Client: The target is an SAV_915 family protein from Actinomycetes, possibly just one domain of it. Its binding site combines nonpolar strand residues with neighboring helices and loops bearing several charged side chains.

The target sequence: MAVPAHFPPVIYVPCVQSAATPNDATVRLRTTRDGRSALLVLSALDRLHTCVGPDEPWLVMPTERLMTVRESVSIDLVLLDVVVPQNEWAAPS

The starting antibody Fv: VH: QVQLQQSGPRLVRPSQTLSLTCAISGDSISKGYIAWSWIRQSPSRGLEWLGRTAVRALFSNDYAVSVKSRITVNPDTSRNQFTLQLNSVTPEDTALYYCAREGVYDDGQPIPFDYWGQGTLVTVSS VL: QSALTQPASVSGSPGQSITISCTGTSSNNIENYIVSWYQQHPDKAPKVLLYEVSKRPSGVSSRFSGSKSGNTASLTISGLQAEDQADYHCSSLLDKGYIVFGGGTKLTVL

Computed backbone of the complex, before any changes:
């Protein structure tokens, strides 16, 4: 329900694979060091490429839709603009 | 050195709003993956987590169920501080209130509540 | 009513080892979640002793150790000293972002 006002109104969301529509996409979850399921979202496309790599599949959604996503997928934490080590980036397809 | 300095009134009347401020020095509230929390302590309830704010993180829930309908925690990035507002207080809200740094979630240093404010004893009484 | 159950008090003599338990409830099960421990001396804010069940921050004595089995976490203090007399609180970050604390345990050094 409550999305912080300082969060961007629209976000880029990494996916496991490219999909024609958001309903066909599977969001890419990552595990934090303390074992929590995290969704890493990005504020802009250039941020997505810098943070998770140029080959990461993605989609765009309104930030408020995260409430719906969290009902269908177990997500403990959403993080904005986190840089992932390059050895963990998606490979070119 | 990170320091958390609390300010706000120590006496609040029933039905009014309790407002406290936590000013941060030696760290930045805008630093990405840190959450900042309010915690209170009373003899009858011990330590009770109330809620958090995080500039670059979103949790499934930011507020404890017991106060969710009455609480707001907001950052003020320009002043490097965060606030607690607790509406419609009763004498049961009398407690020692702390702000604390909840931790850093993704940088490899996940020590929760490693820095605390000095505490503010708030009495709710006519 | 605390979300995690701790004994109200424990005591021990200098040099002994003592253990403080922290047990989840049916609505706040901790089996699959991290646990932290805090020491609090009178009129002071709590200080983190352990995080992620058993990890010690820099500056915390190796006399403090932690473990978790099932729904119960334990803090063990070996070589008990007078300055260990304090309140001890457990905490856990549960699913959906909730943070809970135990009711606290007063340790008396005899």
């Amino acid at each position: 329900m409550a999305v912080p006002a300082h969060f961007p109104p629209v976000i880029y969301v990494p996916c496991v694979q490219s999909a024609a529509t958001p309903n066909d996409a599977t969001v890419r979850l990552r595990t934090t060091r303390d074992g929590r399921s995290a969704l890493l979202v990005l504020s802009a496309l250039d941020r997505l490429h810098t943070c998770v790599g140029p080959d990461e599949p993605w989609l765009v959604m309104p930030t408020e839709r995260l409430m719906t996503v969290r009902e269908s997928v177990s997500i403990d934490l959403v993080l904005l603009d986190v840089v992932v080590p390059q050895n963990e980036w998606a490979a070119p397809s | 050195q990170v320091q958390l300095q609390q300010s706000g009134p120590r006496l609040v009347r029933p039905s009014q709003t309790l407002s406290l401020t936590c000013a941060i020095s030696g760290d930045s509230i805008s630093k990405g993956y840190i959450a900042w929390s309010w915690i209170r302590q009373s003899p009858s309830r011990g330590l009770e987590w109330l809620g958090r704010t995080a500039v670059r993180a979103l949790f499934s829930n930011d507020y404890a169920v017991s106060v969710k309908s009455r609480i707001t925690v907001n950052p003020d990035t320009s002043r490097n501080q965060f606030t607690l507002q607790l509406n419609s207080v009763t004498p049961e809200d009398t407690a020692l209130y702390y702000c604390a740094r909840e931790g850093v979630y993704d940088d490899g240093q996940p020590i929760p509540f490693d820095y605390w404010g000095q505490g503010t004893l708030v009495t709710v009484s006519s | 009513q605390s979300a995690l159950t701790q004994p109200a008090s424990v005591s021990g003599s200098p040099g002994q080892s003592i253990t403080i338990s922290c047990t989840g409830t049916s609505s706040n099960n901790i089996e699959n979640y991290i646990v932290s421990w805090y020491q609090q001396h009178p009129d002071k804010a709590p200080k983190v002793l352990l995080y992620e069940v058993s990890k010690r921050p820099s500056g915390v004595s190796s006399r403090f150790s932690g473990s978790k089995s099932g729904n119960t976490a334990s803090l063990t203090i070996s070589g008990l000293q007078a300055e260990d007399q304090a309140d001890y609180h457990c905490s856990s970050l549960l699913d959906k972002g909730y943070i809970v604390f135990g009711g606290g345990t007063k340790l008396t050094v005899l």

Consultant: Every structure and outcome here is computed, with each effect judged from a predicted interface and nothing measured in a lab. H: and L: mark the antibody's heavy and light chains, and unprefixed residues are the target's. Numbering is sequential along each chain. Each step modifies the parent, the best design so far.

Client: What does H:L58E/H:F59Q do in CDR-H2?

Consultant: H:Leu58 rests against Pro4, Phe7 and Arg70 and pairs backbones with Val78. H:Phe59 contacts Leu77, and its backbone hydrogen-bonds to Arg70. Predicted affinity falls. No reliable pose emerges, but polar side chains probably suit this largely greasy patch poorly.

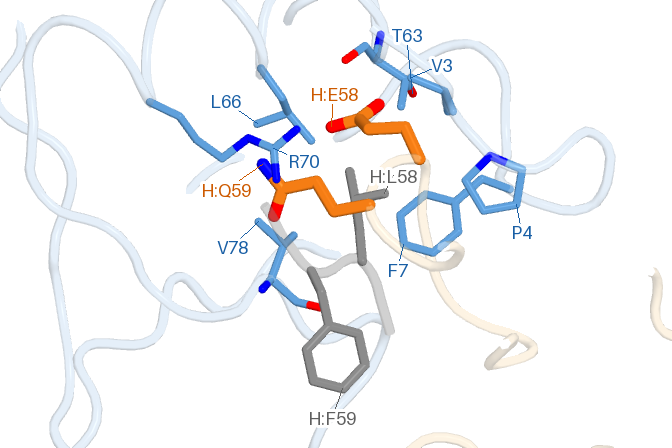
H:L58E/H:F59Q overlaid on the parent's pose near Pro4, Phe7 and Arg70, with old side chains gray, new ones orange and target residues blue. In every panel, a dashed line is a polar contact in that particular model; the text counts only contacts that most of the models share.

Client: What about H:Y33N/L:D95S?

Consultant: H:Tyr33 in CDR-H1 lies against Val82 and hydrogen-bonds to the Asp81 backbone, while L:Asp95 in CDR-L3 grazes Asp76. This variant is expected to be a stronger binder and becomes the parent. H:Asn33 only brushes Val82, L:Ser95 has no lasting contact, and H:Leu58 trades Arg70 for packing against Val78. Removing an acid near Asp76 may ease repulsion, though either substitution could be responsible.

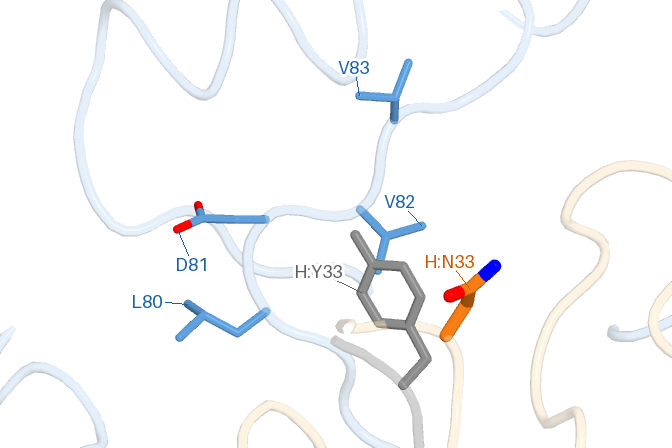
H:Y33N beside Asp81 and Val82.

Client: And H:V104T/H:Y105F, in CDR-H3?

Consultant: The H:Val104 backbone hydrogen-bonds to Arg36, and H:Tyr105 touches Thr32, Leu79 and Val82. Predicted affinity is about unchanged, so the parent stays. H:Thr104 loses steady contact, while H:Phe105 meets Thr32, Arg36 and Leu77. The ring's new packing may offset the losses.

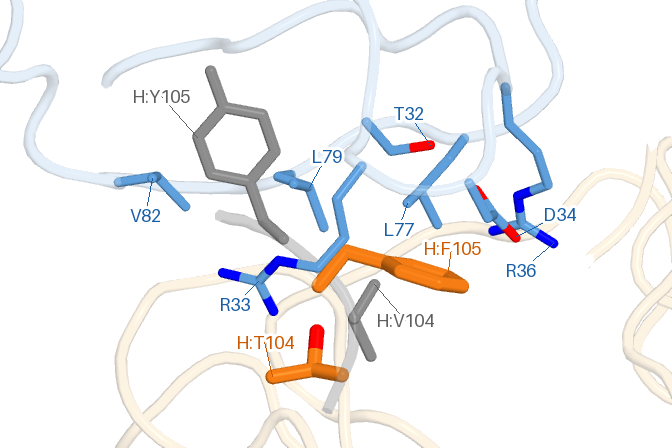
H:V104T/H:Y105F with Thr32, Arg36, Leu77 and Leu79.

Client: How does H:V55I/H:S60F fare?

Consultant: In CDR-H2, H:Val55 holds His6 through packing and a backbone hydrogen bond. H:Ser60 hydrogen-bonds to Arg70 and the backbones of Ile75 and Asp76. The variant is expected to be a weaker binder. H:Ile55 keeps only the packing. H:Phe60 leans on Arg70 and bonds to it through its backbone, but releases Ile75 and Asp76. The lost hydrogen bonds may outweigh a new one between L:Lys96 and Asp76.

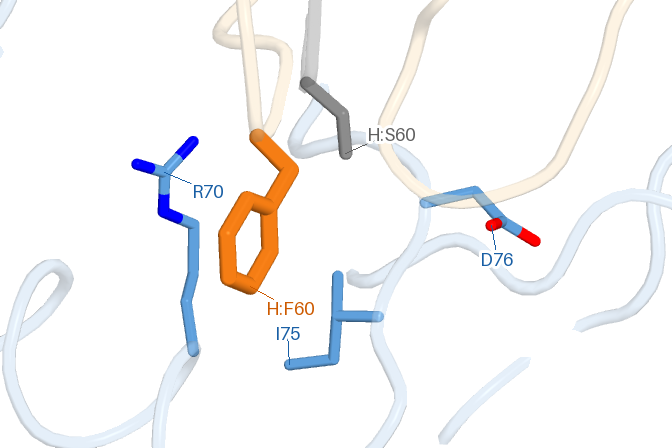
H:S60F near Arg70, Ile75 and Asp76.

Client: What happens with H:V55I/L:E52Y?

Consultant: H:Val55 holds His6 as before, and L:Glu52 in CDR-L2 skims Arg33. Predicted affinity falls sharply. H:Ile55 again loses its hydrogen bond, while L:Tyr52 contacts Arg33 and Asp34 and bonds to the Arg33 backbone. Those additions apparently cannot repay the lost bond, the removal of a negative charge near Arg33, or both.

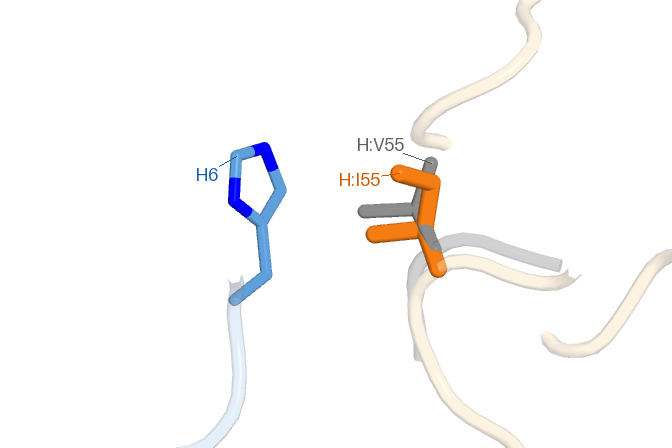
H:V55I beside His6.

Client: And the step H:L58F/L:I99W?

Consultant: H:Leu58 nestles among Pro4, Phe7 and Val78, whereas L:Ile99 in CDR-L3 has no stable target contact. A weaker binder is expected. H:Phe58 adds Met1, Val3 and Arg70 but leaves Phe7, suggesting that the ring fits leucine's niche poorly. L:Trp99 gains no contact, though its bulk could act indirectly.

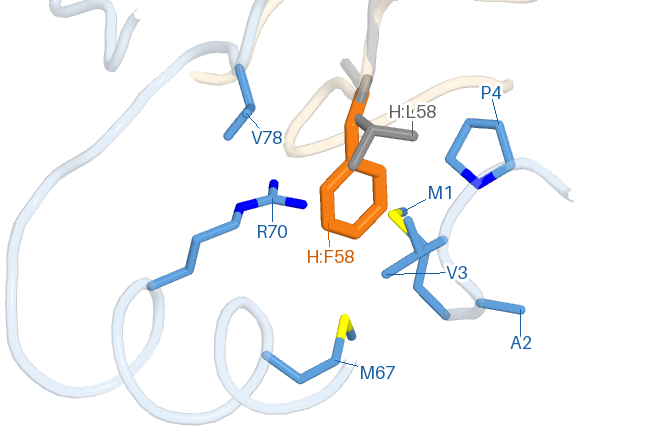
H:L58F among Met1, Val3, Pro4, Arg70 and Val78.

Client: What comes of H:L58H/H:S60E?

Consultant: H:Leu58 occupies that niche, and H:Ser60 bonds to Arg70, Ile75 and Asp76. Predicted affinity falls steeply, leaving no trustworthy pose. Histidine may be too polar for the niche, and glutamate might repel Asp76.

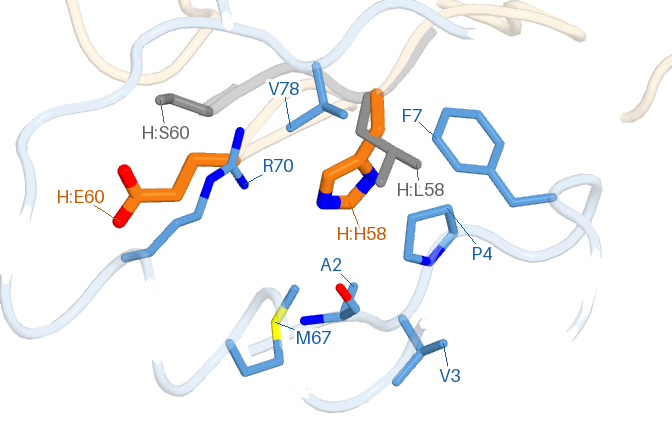
H:L58H/H:S60E with Pro4, Phe7, Arg70 and Val78.

Client: How about H:F59L/H:V104I?

Consultant: H:Phe59 touches Leu77, and H:Val104 has its backbone bond to Arg36. Here predicted affinity falls. H:Leu59 retains Leu77 and adds a backbone bond to Arg70, but H:Ile104 loses Arg36 and merely grazes Leu77 and Leu79. H:Leu58 also slips off Phe7, so even conservative substitutions may unsettle how the loops sit.

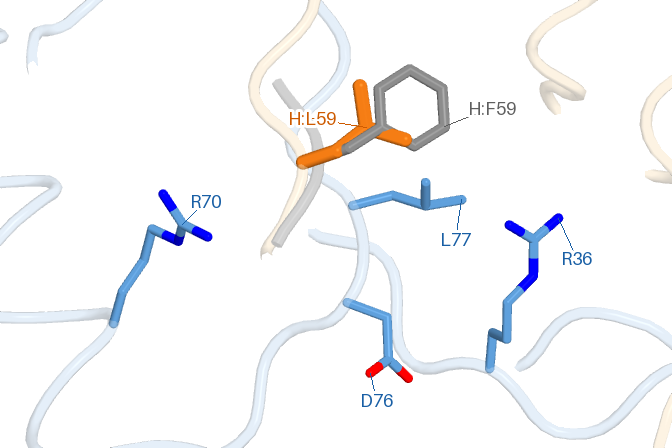
H:F59L near Arg70 and Leu77.

Client: What does H:R56M/H:S60L do?

Consultant: H:Arg56 in CDR-H2 pairs backbones with Leu80, and H:Ser60 has its hydrogen bonds to Arg70, Ile75 and Asp76. Predicted affinity rises, making this the parent. H:Met56 keeps the pairing and also packs against Leu80, while H:Leu60 settles on Leu77. The antibody repositions, bringing H:Phe59 against Met67, Arg70 and Val78 and taking L:Leu93 off Arg36. Broader hydrophobic burial plausibly outweighs serine's lost bonds.

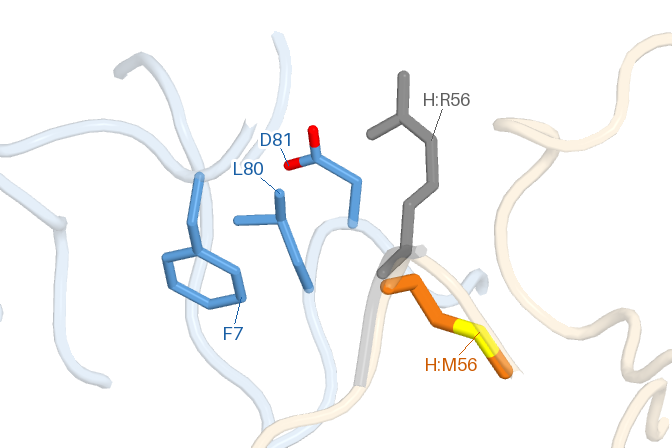
H:R56M with Phe7, Leu80 and Asp81.

Client: And H:V104D/L:K96Y?

Consultant: H:Val104 now lightly touches Arg33, and L:Lys96 in CDR-L3 pairs backbones with Asp34. This is expected to be a much weaker binder. The pose is too uncertain to explain why, though burying an aspartate or removing a positive charge near Asp34 could be costly.

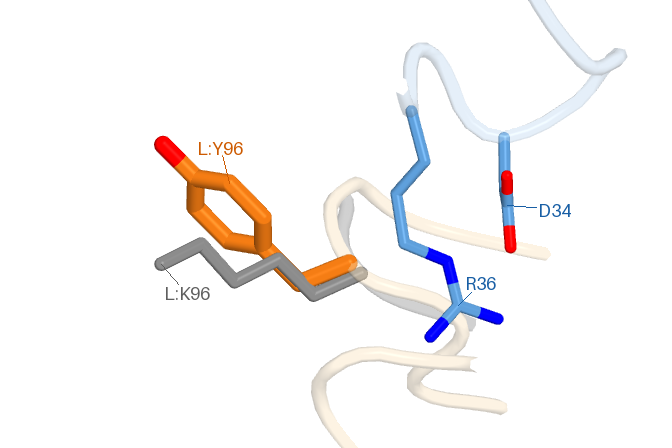
L:K96Y overlaid on the parent's pose beside Asp34 and Arg36.

Client: What about H:F59K/H:P110W?

Consultant: H:Phe59 sits against Met67, Arg70 and Val78, and H:Pro110 in CDR-H3 against Arg33. Predicted affinity falls a long way, with no dependable pose. Lysine would put a positive charge beside Arg70 in place of aromatic packing, and tryptophan may crowd CDR-H3.

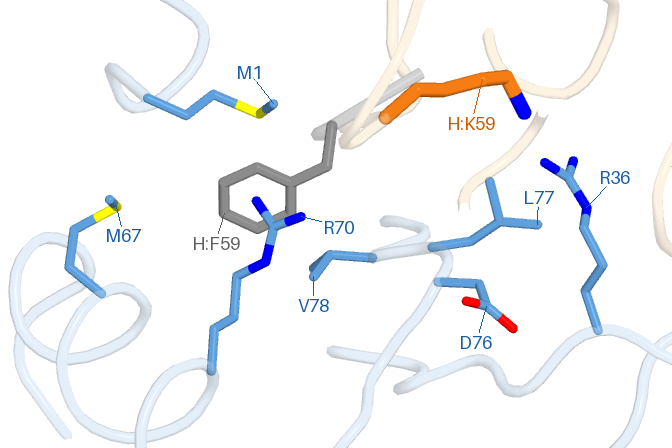
H:F59K near Met67, Arg70 and Val78.

Client: How does H:F59L/H:L60G turn out?

Consultant: H:Phe59 has those same partners, and H:Leu60 covers Leu77. A far weaker binder is expected, and its placement is unresolved. Both substitutions shrink the nonpolar surface, and glycine may also loosen the loop.

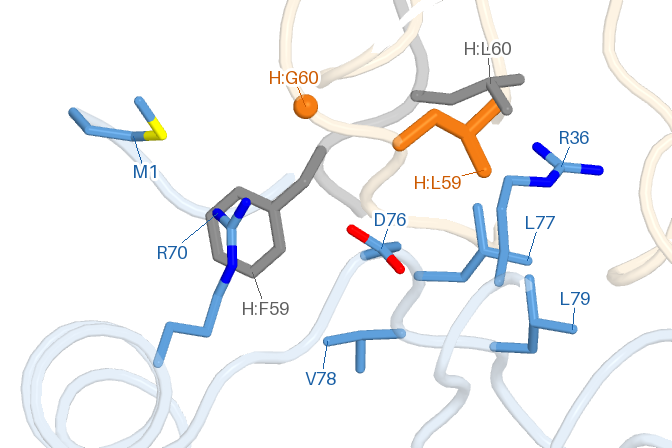
H:F59L/H:L60G with Arg70, Leu77 and Val78.

Client: What happens with H:G103P/H:P110Q?

Consultant: Within CDR-H3, H:Gly103 has no persistent target contact, and H:Pro110 rests on Arg33. Predicted affinity rises, and this becomes the parent. H:Pro103 gains no contact and H:Gln110 hardly reaches Arg33, but H:Tyr105 picks up Arg30, Leu40 and Val82. H:Asp107 also no longer sits close to the like-charged Glu88. The benefit is probably indirect, through a reshaped loop.

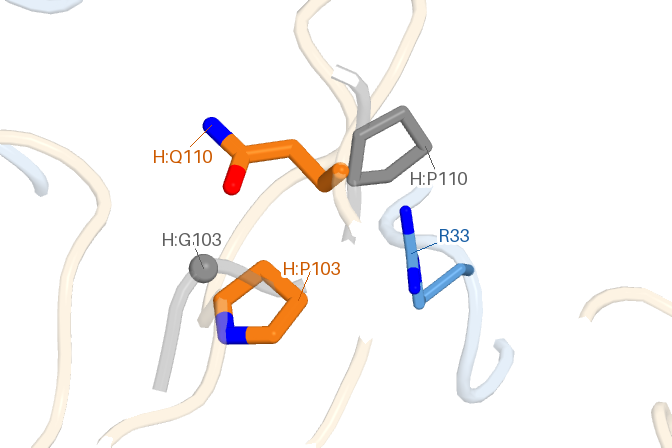
H:G103P/H:P110Q with Arg33.

Client: And H:L58I/H:Y105F?

Consultant: H:Leu58 fills its usual niche. H:Tyr105 contacts Arg30, Thr32, Leu40, Leu79 and Val82 and hydrogen-bonds to Glu88. Predicted affinity falls sharply. H:Ile58 keeps leucine's partners, but H:Phe105 retains only Leu79 and Val82. Packing also lapses between H:Asn33 and Val82, and between H:Asp106 and Arg33. H:Y105F was tolerated in an earlier pair, so the hydroxyl may matter only once it reaches Glu88, although isoleucine could share the blame.

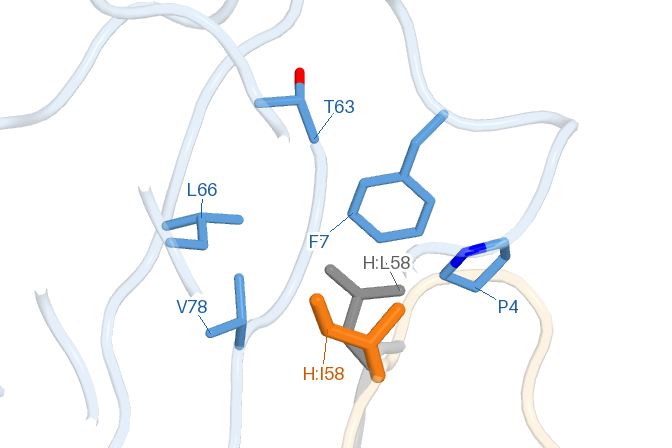
H:L58I among Pro4, Phe7 and Val78.

Client: What does H:V55I/H:L58F give?

Consultant: H:Val55 grips His6, and H:Leu58 touches Pro4, Phe7 and Val78. The variant is expected to be a much weaker binder. H:Ile55 loses the His6 hydrogen bond, and H:Phe58 exchanges Phe7 for Val3, Met67 and Arg70. The antibody moves, drawing H:Phe59 from its partners onto Leu77. The added bulk seems to displace CDR-H2.

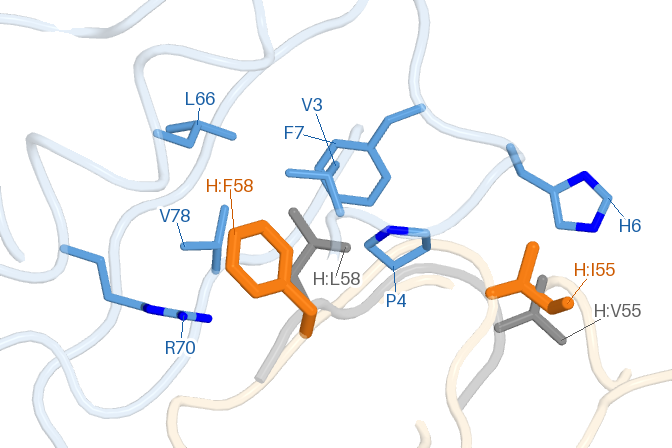
H:V55I/H:L58F near Pro4, His6, Phe7 and Val78.

Client: How about H:Q110Y/L:I34W?

Consultant: H:Gln110 and L:Ile34, in CDR-L1, both just brush Arg33. Predicted affinity holds roughly level, and the parent stays. Both new rings lie against Arg33, so extra packing there appears to add little.

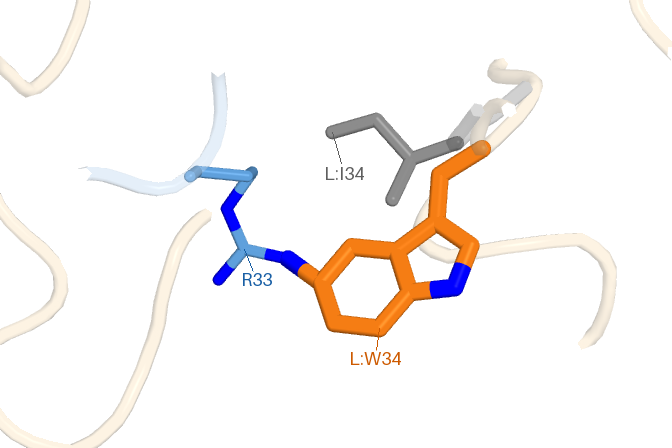
L:I34W beside Arg33.

Client: Which design is best overall?

Consultant: The one carrying H:Y33N/H:R56M/H:S60L/H:G103P/H:P110Q/L:D95S. It is expected to be a far stronger binder than the start, and its interface is predicted with confidence.

Its sequence: VH: QVQLQQSGPRLVRPSQTLSLTCAISGDSISKGNIAWSWIRQSPSRGLEWLGRTAVMALFLNDYAVSVKSRITVNPDTSRNQFTLQLNSVTPEDTALYYCAREPVYDDGQQIPFDYWGQGTLVTVSS VL: QSALTQPASVSGSPGQSITISCTGTSSNNIENYIVSWYQQHPDKAPKVLLYEVSKRPSGVSSRFSGSKSGNTASLTISGLQAEDQADYHCSSLLSKGYIVFGGGTKLTVL

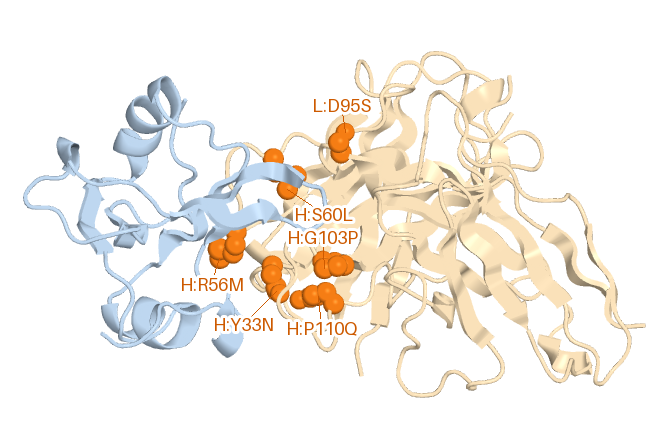
The whole final complex, with the target pale blue, the binder pale orange and side chains that differ from the start as orange spheres.

Client: What does this target want from a binder?

Consultant: The substitutions come in pairs, so individual preferences are inferences. The predictions favor a hydrophobic CDR-H2 that pairs backbones with Val78 and Leu80. That means H:Val55 on His6, H:Met56 on Leu80, H:Leu58 among Pro4, Phe7 and Val78, aromatic H:Phe59 against Met67 and Arg70, and H:Leu60 on Leu77.

They also favor a CDR-H3 shaped so that H:Val104 meets Leu79 and H:Tyr105 packs its ring while hydrogen-bonding to Glu88. Acidic side chains complement the target's arginines in the final model, where H:Asp106 and L:Glu52 form salt bridges with Arg33, and H:Asp62 with Arg36.

The predictions argue against polar or charged residues at H:58 and H:59, extra bulk at H:55 or H:58, trimming H:59 and H:60, and removing the H:Tyr105 hydroxyl once it reaches Glu88. Additional aromatic rings around Arg33 bring no predicted gain.